# Editing a minibinder against 5-formyltetrahydrofolate cyclo-ligase

Target, 5-formyltetrahydrofolate cyclo-ligase from Clostridiaceae: MEKNTLRKVYKEKREKLDSIHKKRMDSEIENKFLNTNIYKNSKVVFIYVGMENEINTKNIIEKVLNDNKEVIVPKVEIKNKIMKAIKINSIDELKPCGYYGILEPLDFSKEIDINKIDLVIVPGLAFDKYGGRLGYGGGYYDKFLQKINYIYKLALAYDFQIIDFVPMEKHDIKVDLLITNKEIINTIK

Starting binder: MEGMGPEELAAFEEEVARELAEELLKAPDDKAMEVLRALARKYGLPPKQKLQVYKEYLRRKEEEEAQ

Computed backbone of the complex, before any changes:
Amino acid sequence: MEKNTLRKVYKEKREKLDSIHKKRMDSEIENKFLNTNIYKNSKVVFIYVGMENEINTKNIIEKVLNDNKEVIVPKVEIKNKIMKAIKINSIDELKPCGYYGILEPLDFSKEIDINKIDLVIVPGLAFDKYGGRLGYGGGYYDKFLQKINYIYKLALAYDFQIIDFVPMEKHDIKVDLLITNKEIINTIK
Amino acid sequence: MEGMGPEELAAFEEEVARELAEELLKAPDDKAMEVLRALARKYGLPPKQKLQVYKEYLRRKEEEEAQ
Repeated sequence: MEKNTLRKVYKEKREKLDSIHKKRMDSEIENKFLNTNIYKNSKVVFIYVGMENEINTKNIIEKVLNDNKEVIVPKVEIKNKIMKAIKINSIDELKPCGYYGILEPLDFSKEIDINKIDLVIVPGLAFDKYGGRLGYGGGYYDKFLQKINYIYKLALAYDFQIIDFVPMEKHDIKVDLLITNKEIINTIK
Repeated sequence: MEGMGPEELAAFEEEVARELAEELLKAPDDKAMEVLRALARKYGLPPKQKLQVYKEYLRRKEEEEAQ
């Protein structure tokens, strides 16, 4: 199955997830993540801000900040089509600036050296147990991850987003760990 | 020129990862990243090898907690 067909399928599956099941699964994923050694050891965490039908990362962000860890979030510089890494000190710094319904910091003034990041939490539509990731097709995350290829990467996912095989191109970046509402999967090389 | 083929180099890197992960396991959990960075600096580890050490450490921690 081609990548674009898979994207349609898994976008629809995610959109059809009812609010009660979503809330429960988001909570299960959050709890599993916060109890990992990778989380406990990490000091500087890069994490996406989940939109309406994505995994709710806002509670995770708040918990990371309350644990005296640094939270780094993406902000896209539209002019140059580059994803930048911006530090926040509070969830209240996330505003719907530049993109209606997208939460991000107001500006780039708190951009950090990406080499300080200990842990990258990546979004995706589907994943496989070999670390393959099906992204949204824009390429921003893939370009960003290539700059930090040797930083530990994990994905948060609903159990239905784990598939047998993700079509991967040579330059596509794999993840090291998958955390679902049902299990934690160390990916196989 | 190195003296190792790819398989010998991979085995050597795995042994380095095990040895340095053992050192990392002696550190308190809240110091693990600090110690990892210090080890990488001390031995001149490239980023790939630093990640390999960290992954071995995490694997060992999981084994200890499962006992």

All structures and binding outcomes here are computed predictions, and none has been measured.

## Aspartate 29 to tryptophan, tyrosine 54 to proline

The starting binder is the incumbent, the best design so far. Its loop residue Asp29 grazes target Asn41, while Tyr54, in its third helix, packs against target Ile38 and Tyr152. How does a mutant with both edits compare?

It is predicted to bind far more weakly, and no reliable pose emerges. Proline probably disrupts the helix while removing a broad packing surface, though the tryptophan may contribute.

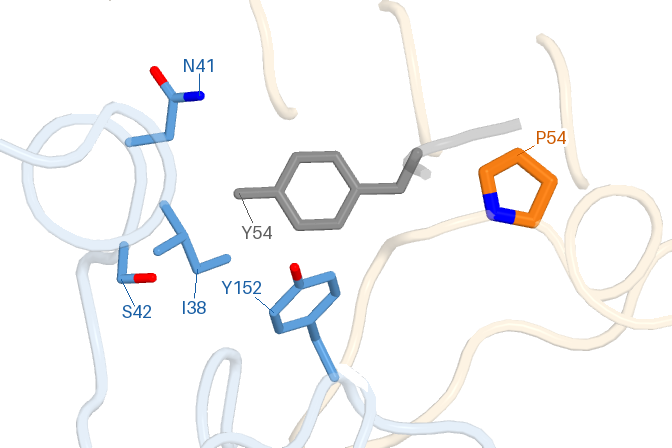
Tyrosine 54 to proline, overlaid on the incumbent's pose near Ile38 and Tyr152, with the old side chain gray, the new one orange and target residues blue. Only one of the repeated predictions is pictured each time, with dashes for its possible hydrogen bonds; the text goes by what most predictions agree on, which may be fewer bonds.

## Arginine 37 to histidine, lysine 61 to asparagine, glutamate 62 to histidine

Arg37, in the binder's second helix, forms a salt bridge with target Asp118. On the third helix, Lys61 lies against target Asn37 and Glu62 hydrogen-bonds to target Asn186. What follows from replacing all three?

The edits are predicted to diminish binding, and the mutant's placement is uncertain. Shorter side chains may miss their partners, but no single edit can be blamed.

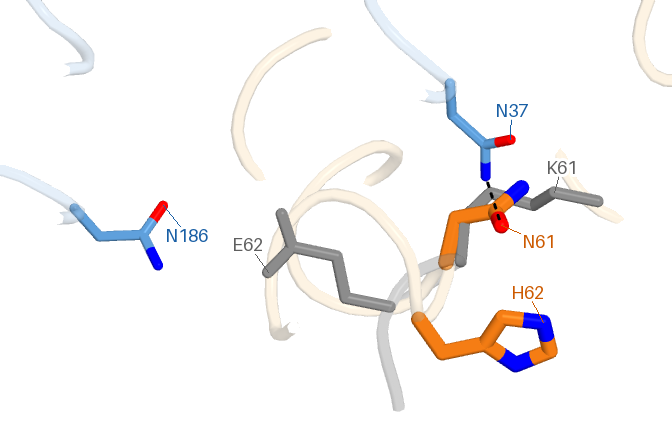
Glutamate 62 to histidine and lysine 61 to asparagine, with target Asn37 and Asn186.

## Arginine 37 to lysine, leucine 58 to alanine

Binder Arg37 pairs with target Asp118, and Leu58, on the third helix, nestles against target Asn37, Ile38 and Tyr152. What do lysine and alanine do here?

They bring a predicted loss. Lys37 finds no lasting partner, and Ala58 keeps Ile38 and Tyr152 but loses Asn37. Binder residues 29 to 31 pick up contacts with target Lys40 and Asn41, apparently too little to offset the missing bridge and reduced packing.

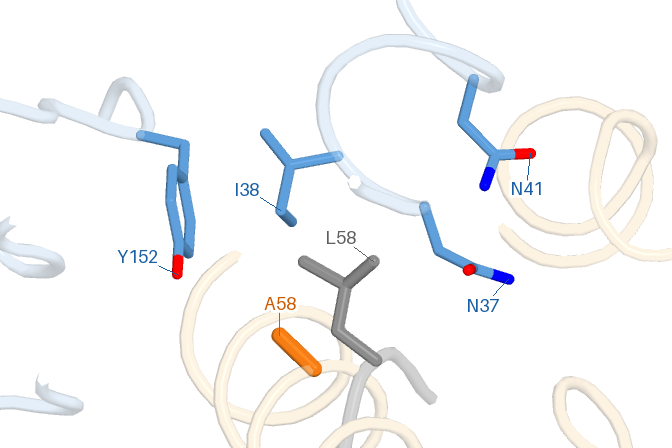
Leucine 58 to alanine, with target Asn37, Ile38 and Tyr152.

## Leucine 51 to lysine, leucine 58 to arginine

Leu51, also on the binder's third helix, rests on target Tyr150 and Tyr152, while Leu58 covers Asn37, Ile38 and Tyr152. How do positive charges fare in their place?

The predicted loss is large, with no dependable pose. Burying charges against this largely nonpolar surface is probably costly.

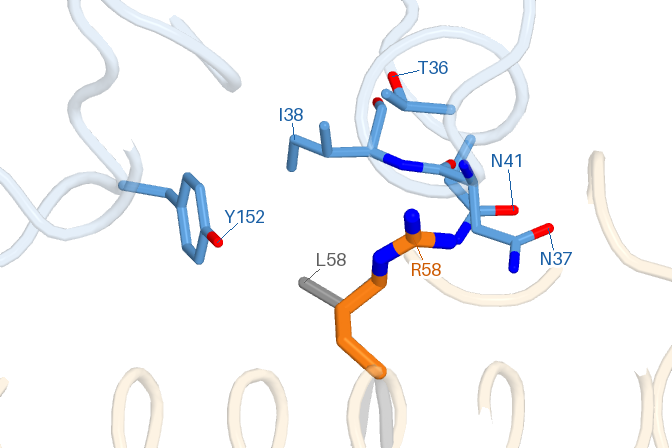
Leucine 58 to arginine, overlaid on the incumbent's pose beside target Asn37, Ile38 and Tyr152.

## Tyrosine 57 to phenylalanine, leucine 58 to tyrosine

Binder Tyr57 only brushes target Asn41, whereas its neighbor Leu58 packs against Asn37, Ile38 and Tyr152. What is the effect of these aromatic replacements?

Predicted binding falls sharply, and the mutant cannot be placed with confidence. A rigid ring may fit poorly in the leucine's space, making position 58 the likelier cause.

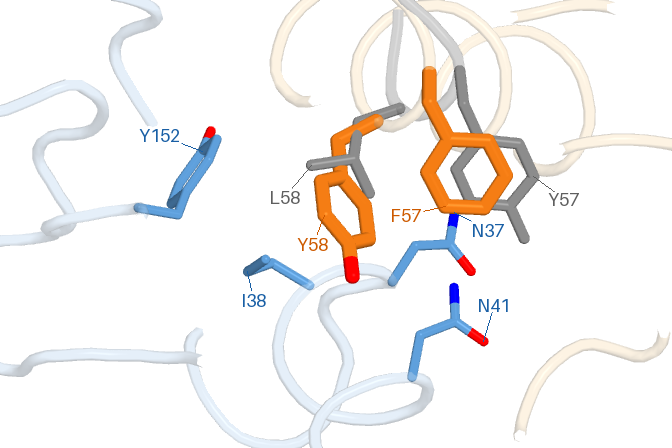
Leucine 58 to tyrosine and tyrosine 57 to phenylalanine, with target Asn37, Ile38, Asn41 and Tyr152.

## Tyrosine 54 to tryptophan, glutamate 62 to alanine

Binder Tyr54 sits against target Ile38 and Tyr152, and Glu62 bonds to target Asn186. What happens when one grows and the other shrinks?

The mutant is predicted to bind more weakly. Trp54 keeps both partners and adds Asn41, but Ala62 merely grazes Asn186. The lost hydrogen bond may outweigh the added packing, or tryptophan may be too bulky.

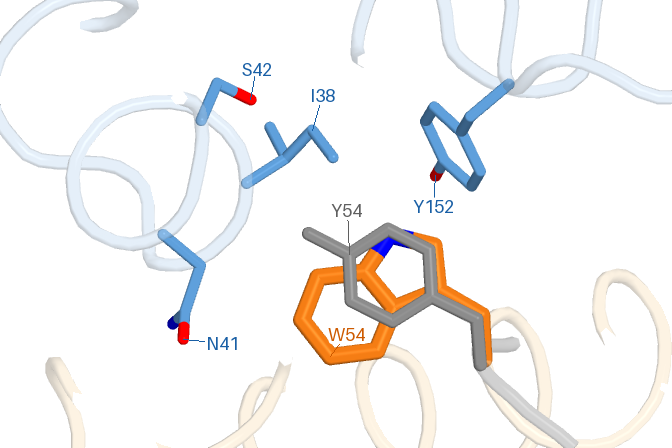
Tyrosine 54 to tryptophan, with target Ile38, Asn41 and Tyr152.

## Lysine 48 to glutamate, glutamate 62 to glutamine

Early in the binder's third helix, Lys48 lies on target Tyr150; further along, Glu62 bonds to target Asn186. How does reversing one charge and removing the other turn out?

A predicted loss results. Gln62 preserves the hydrogen bond, but Glu48 hardly reaches Tyr150. Lysine's long carbon chain probably suits the ring better, although the charge at 62 could also matter.

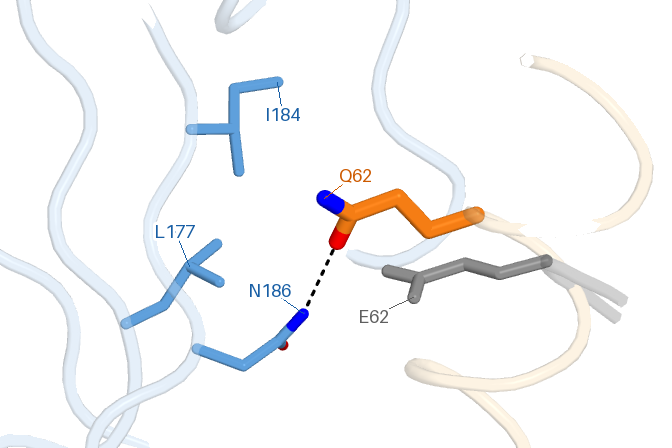
Glutamate 62 to glutamine, with target Leu177, Ile184 and Asn186.

## Leucine 51 to lysine, tyrosine 57 to lysine

Binder Leu51 packs on target Tyr150 and Tyr152, and Tyr57 skims target Asn41. What does lysine at both positions do?

It is predicted to diminish binding greatly, leaving no credible pose. Both mutants carrying Lys51 fare badly, suggesting that a charge is unwelcome there, though neither isolates it.

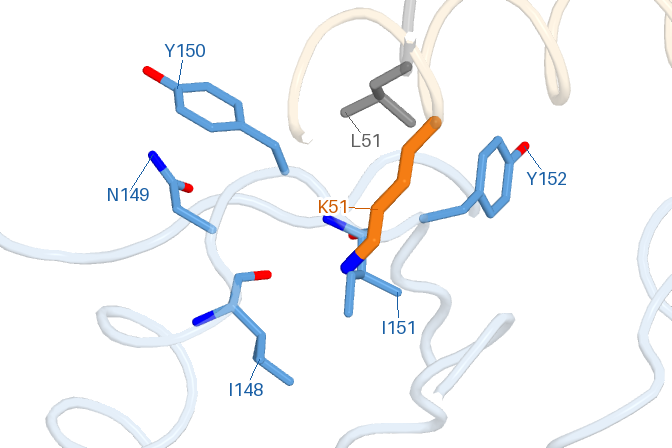
Leucine 51 to lysine, overlaid on the incumbent's pose near target Tyr150, Ile151 and Tyr152.

## Arginine 37 to lysine, lysine 55 to glutamine

Binder Arg37 bridges to target Asp118. Lys55, midway along the third helix, packs on target Tyr152 and Asp176 and forms a salt bridge with the latter. How does this mutant compare?

It shows a large predicted loss and no trustworthy pose. Glutamine cannot form a salt bridge, and Lys37 lacked a steady partner earlier, so both charge pairs may be gone.

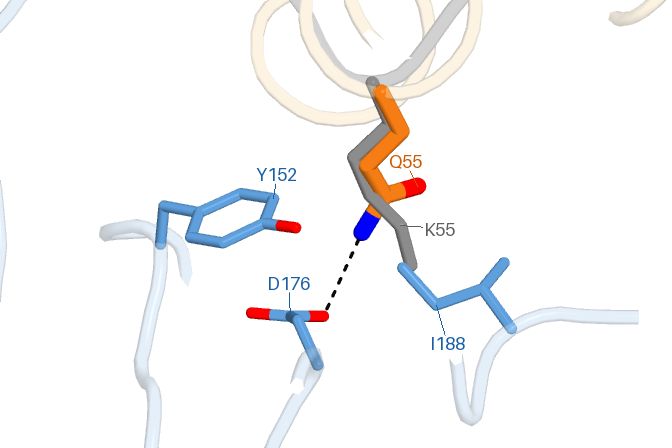
Lysine 55 to glutamine, with target Tyr152 and Asp176.

## Methionine 33 to histidine, lysine 55 to aspartate, glutamate 65 to aspartate

Met33, in the binder's second helix, packs against target Asn41 and Asp118. Lys55 pairs with target Asp176, and Glu65, near the binder's end, hydrogen-bonds to target Asn37. What do these edits bring?

Much weaker binding is predicted, and the pose is unresolved. Asp55 would face a like charge at Asp176, a plausible cause, though the other edits may add to it.

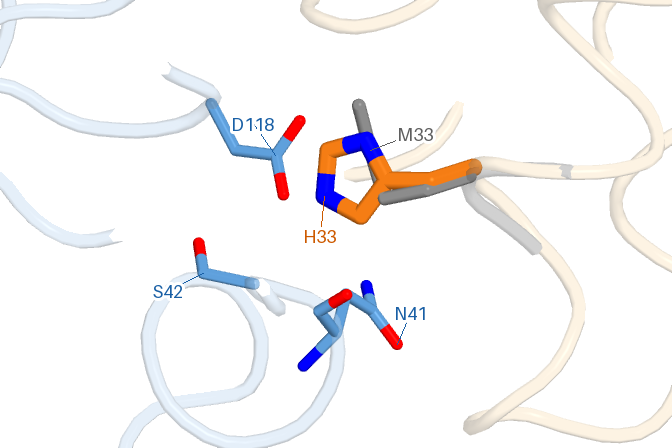
Methionine 33 to histidine, overlaid on the incumbent's pose with target Asn41 and Asp118.

## Arginine 37 to tyrosine, leucine 51 to tyrosine, leucine 58 to isoleucine

Binder Arg37 pairs with target Asp118, Leu51 meets Tyr150 and Tyr152, and Leu58 meets Asn37, Ile38 and Tyr152. How does the target receive these replacements?

The mutant is predicted to bind much more weakly, without a convincing pose. Tyr37 gives up the salt bridge, and isoleucine branches closer to the backbone than leucine, which may spoil the fit. The effect of Tyr51 cannot be separated.

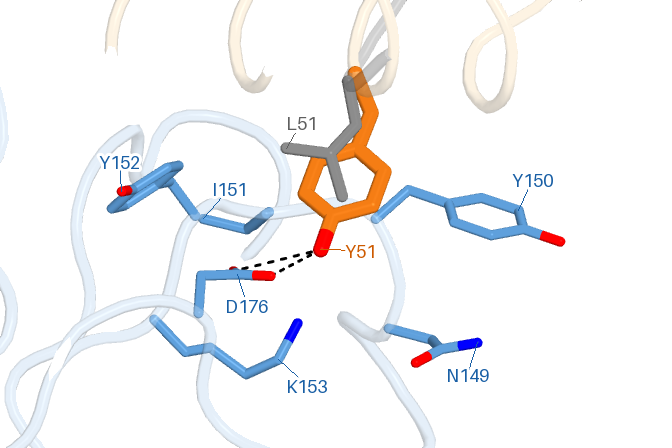
Leucine 51 to tyrosine, with target Tyr150, Tyr152 and Asp176.

## Tyrosine 57 to phenylalanine, glutamate 62 to aspartate

Binder Tyr57 lightly touches target Asn41, and Glu62 bonds to target Asn186. What comes of trimming both?

The edits are predicted to boost binding, and this mutant becomes the incumbent. Phe57 packs against Asn41 and the shorter Asp62 bonds to target Asn37 instead, while binder Met33 loses contact with Asn41. Either edit could help by drawing the binder against the target helix carrying these asparagines. The result also strengthens the suspicion that Tyr58 was the problem when Phe57 appeared earlier.

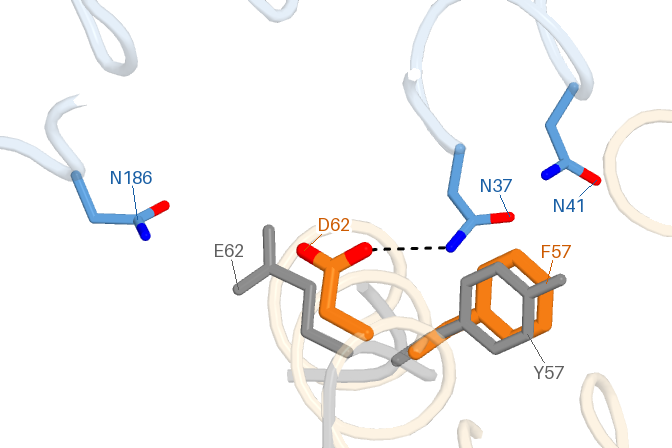
Glutamate 62 to aspartate and tyrosine 57 to phenylalanine, with target Asn37, Asn41 and Asn186.

## Leucine 51 to alanine, glutamate 65 to aspartate

In the new incumbent, Leu51 spans target Tyr150 and Tyr152, and Glu65 bonds to target Asn37. What does shortening these two do?

It produces a large predicted loss. Asp65 keeps its bond, but Ala51 reaches only Tyr150, and binder Lys55 stops packing on target Asp176. New contacts from binder Met33 to Lys43, and from Tyr54 to the backbone of Asn41 and Ser42, do not compensate. Position 51 probably needs bulk, though Asp65 has now appeared in two heavy losses.

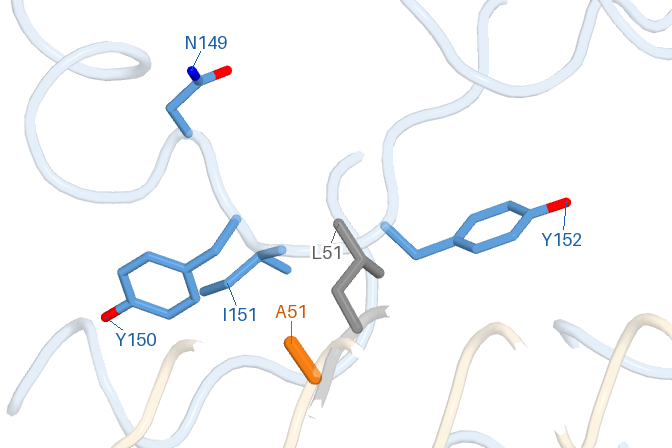
Leucine 51 to alanine, with target Tyr150 and Tyr152.

## Aspartate 30 to glutamate, alanine 32 to glycine, leucine 58 to phenylalanine

Binder loop residue Asp30 makes a backbone hydrogen bond with target Lys43. Ala32, in the second helix, grazes target Asn41, and Leu58 packs on Asn37, Ile38 and Tyr152. How does this mutant fare?

Its predicted binding drops steeply, and no clear pose is found. A ring at 58 may again fit badly, and glycine may loosen the helix.

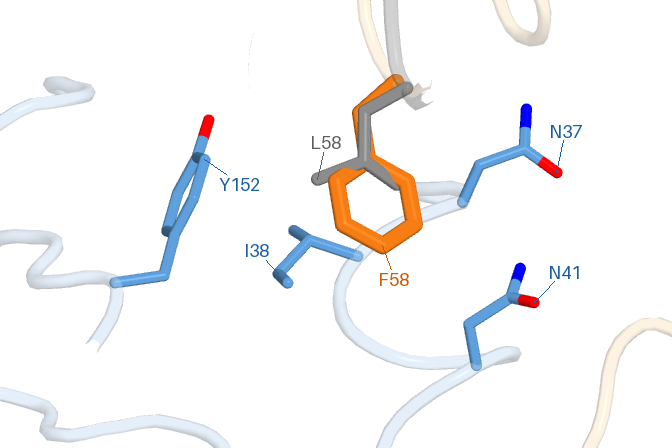
Leucine 58 to phenylalanine, with target Asn37, Ile38 and Tyr152.

## Aspartate 30 to glycine, glutamate 34 to aspartate

Binder Asp30 has a backbone bond with target Lys43, while Glu34, in the second helix, has no steady partner. What changes when both are made smaller?

There is a predicted gain, and this mutant takes over as incumbent. Gly30 lightly touches target Lys40, Asn41 and Lys43, Asp34 forms a salt bridge with Lys43, and the backbone of binder Ala32 bonds to Asn41. Glycine's flexibility may let the loop settle into these contacts, which seem to outweigh binder Lys31 approaching the like-charged Lys43.

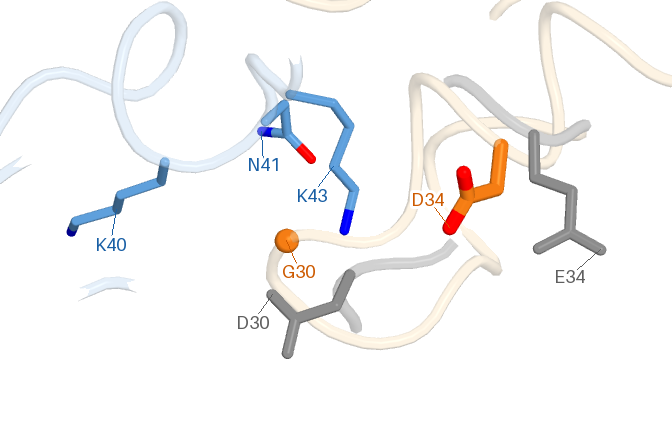
Aspartate 30 to glycine and glutamate 34 to aspartate, with target Lys40, Asn41 and Lys43.

## Glutamate 13 to aspartate, leucine 51 to tyrosine

Glu13, in the binder's first helix, makes no lasting target contact, and Leu51 now packs on target Tyr150, Ile151 and Tyr152. What do these edits do?

Predicted binding is essentially unchanged, so the incumbent stays. Asp13 also lacks a partner. Tyr51 keeps the leucine's contacts and both packs on and hydrogen-bonds to target Asp176, while binder Arg37 gains a bond to the Lys116 backbone and Tyr54 gains bonds to Ser42. Tyrosine appears tolerated, but the contacts do not explain the absence of a gain.

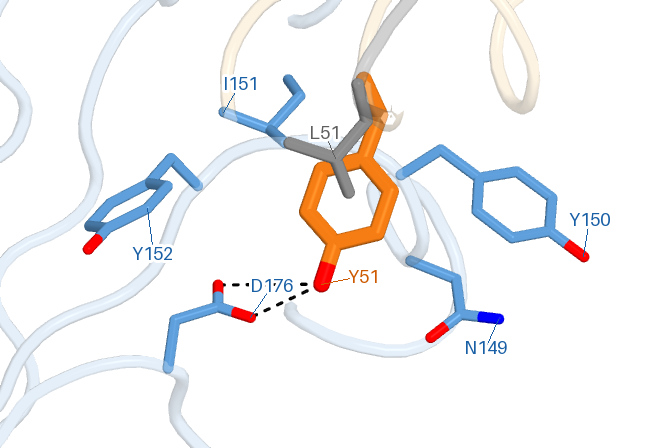
Leucine 51 to tyrosine, with target Tyr150, Ile151, Tyr152 and Asp176.

## Arginine 37 to histidine, leucine 51 to tyrosine, tyrosine 54 to leucine

Binder Arg37 bridges to target Asp118, Leu51 lies on Tyr150, Ile151 and Tyr152, and Tyr54 now packs against Ile38 and Asn41. How does this combination compare?

The mutant is predicted to bind more tightly and becomes the incumbent. His37 hydrogen-bonds to Asp118. Tyr51 leaves Ile151 and Tyr152, packs on Tyr150 and Asp176, and bonds to Asp176, while Leu54 covers Ile38 and Tyr152. Binder Met33 regains Asn41, and Lys55 loses its packing on Asp176 but retains a salt bridge.

A smaller residue at 54 may complement the larger one at 51. Since His37 appeared in an earlier loss and Tyr51 in no earlier gain, the credit stays with the combination.

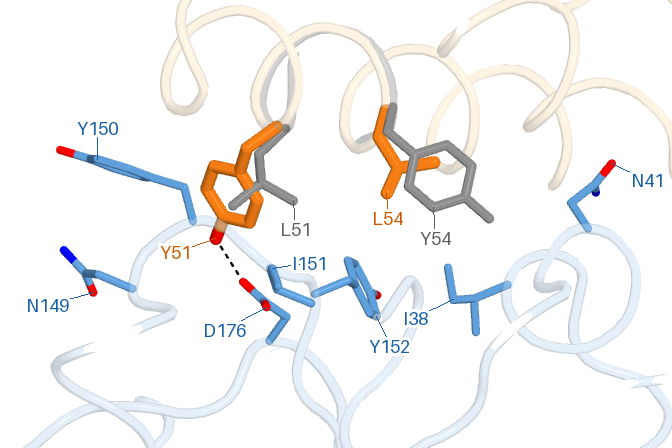
Leucine 51 to tyrosine and tyrosine 54 to leucine, with target Ile38, Asn41, Tyr150, Tyr152 and Asp176.

## The resulting design

This last incumbent is the best overall, with a confidently modelled interface and far tighter predicted binding than the starting binder. It carries Gly30, Asp34, His37, Tyr51, Leu54, Phe57 and Asp62.

Final binder: MEGMGPEELAAFEEEVARELAEELLKAPDGKAMDVLHALARKYGLPPKQKYQVLKEFLRRKDEEEAQ

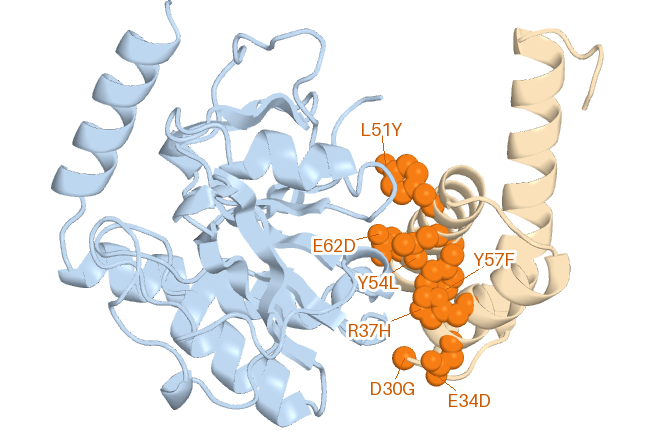
The whole final complex, with the target pale blue, the binder pale orange and side chains that differ from the start as orange spheres.

## What this target wants from a binder

The predictions favor a helix that lays uncharged side chains across target Ile38, Tyr150 and Tyr152. That means leucine or tyrosine at binder position 51, and leucine at 54 when 51 is tyrosine. Leucine is also favored at 58, where every replacement comes with a predicted loss, though always alongside other edits. Binder Pro47 and Lys48 add packing on Tyr150.

Around this core, the predictions favor matched polar partners: binder Lys55 for target Asp176, Asp34 for Lys43, and histidine or arginine at 37 for Asp118. Target Asn37 takes hydrogen bonds from binder Asp62 and Glu65 and packing from Lys61. Target Asn41 takes backbone bonds from binder residues 30 to 32, with glycine at 30, and packing from Met33 and Phe57.

With the caution that edits always come in groups, the predictions argue against proline in the third helix, positive charges at 51 or 58, alanine at either, rings at 58, lysine at 37, and removing or reversing the charge at 55.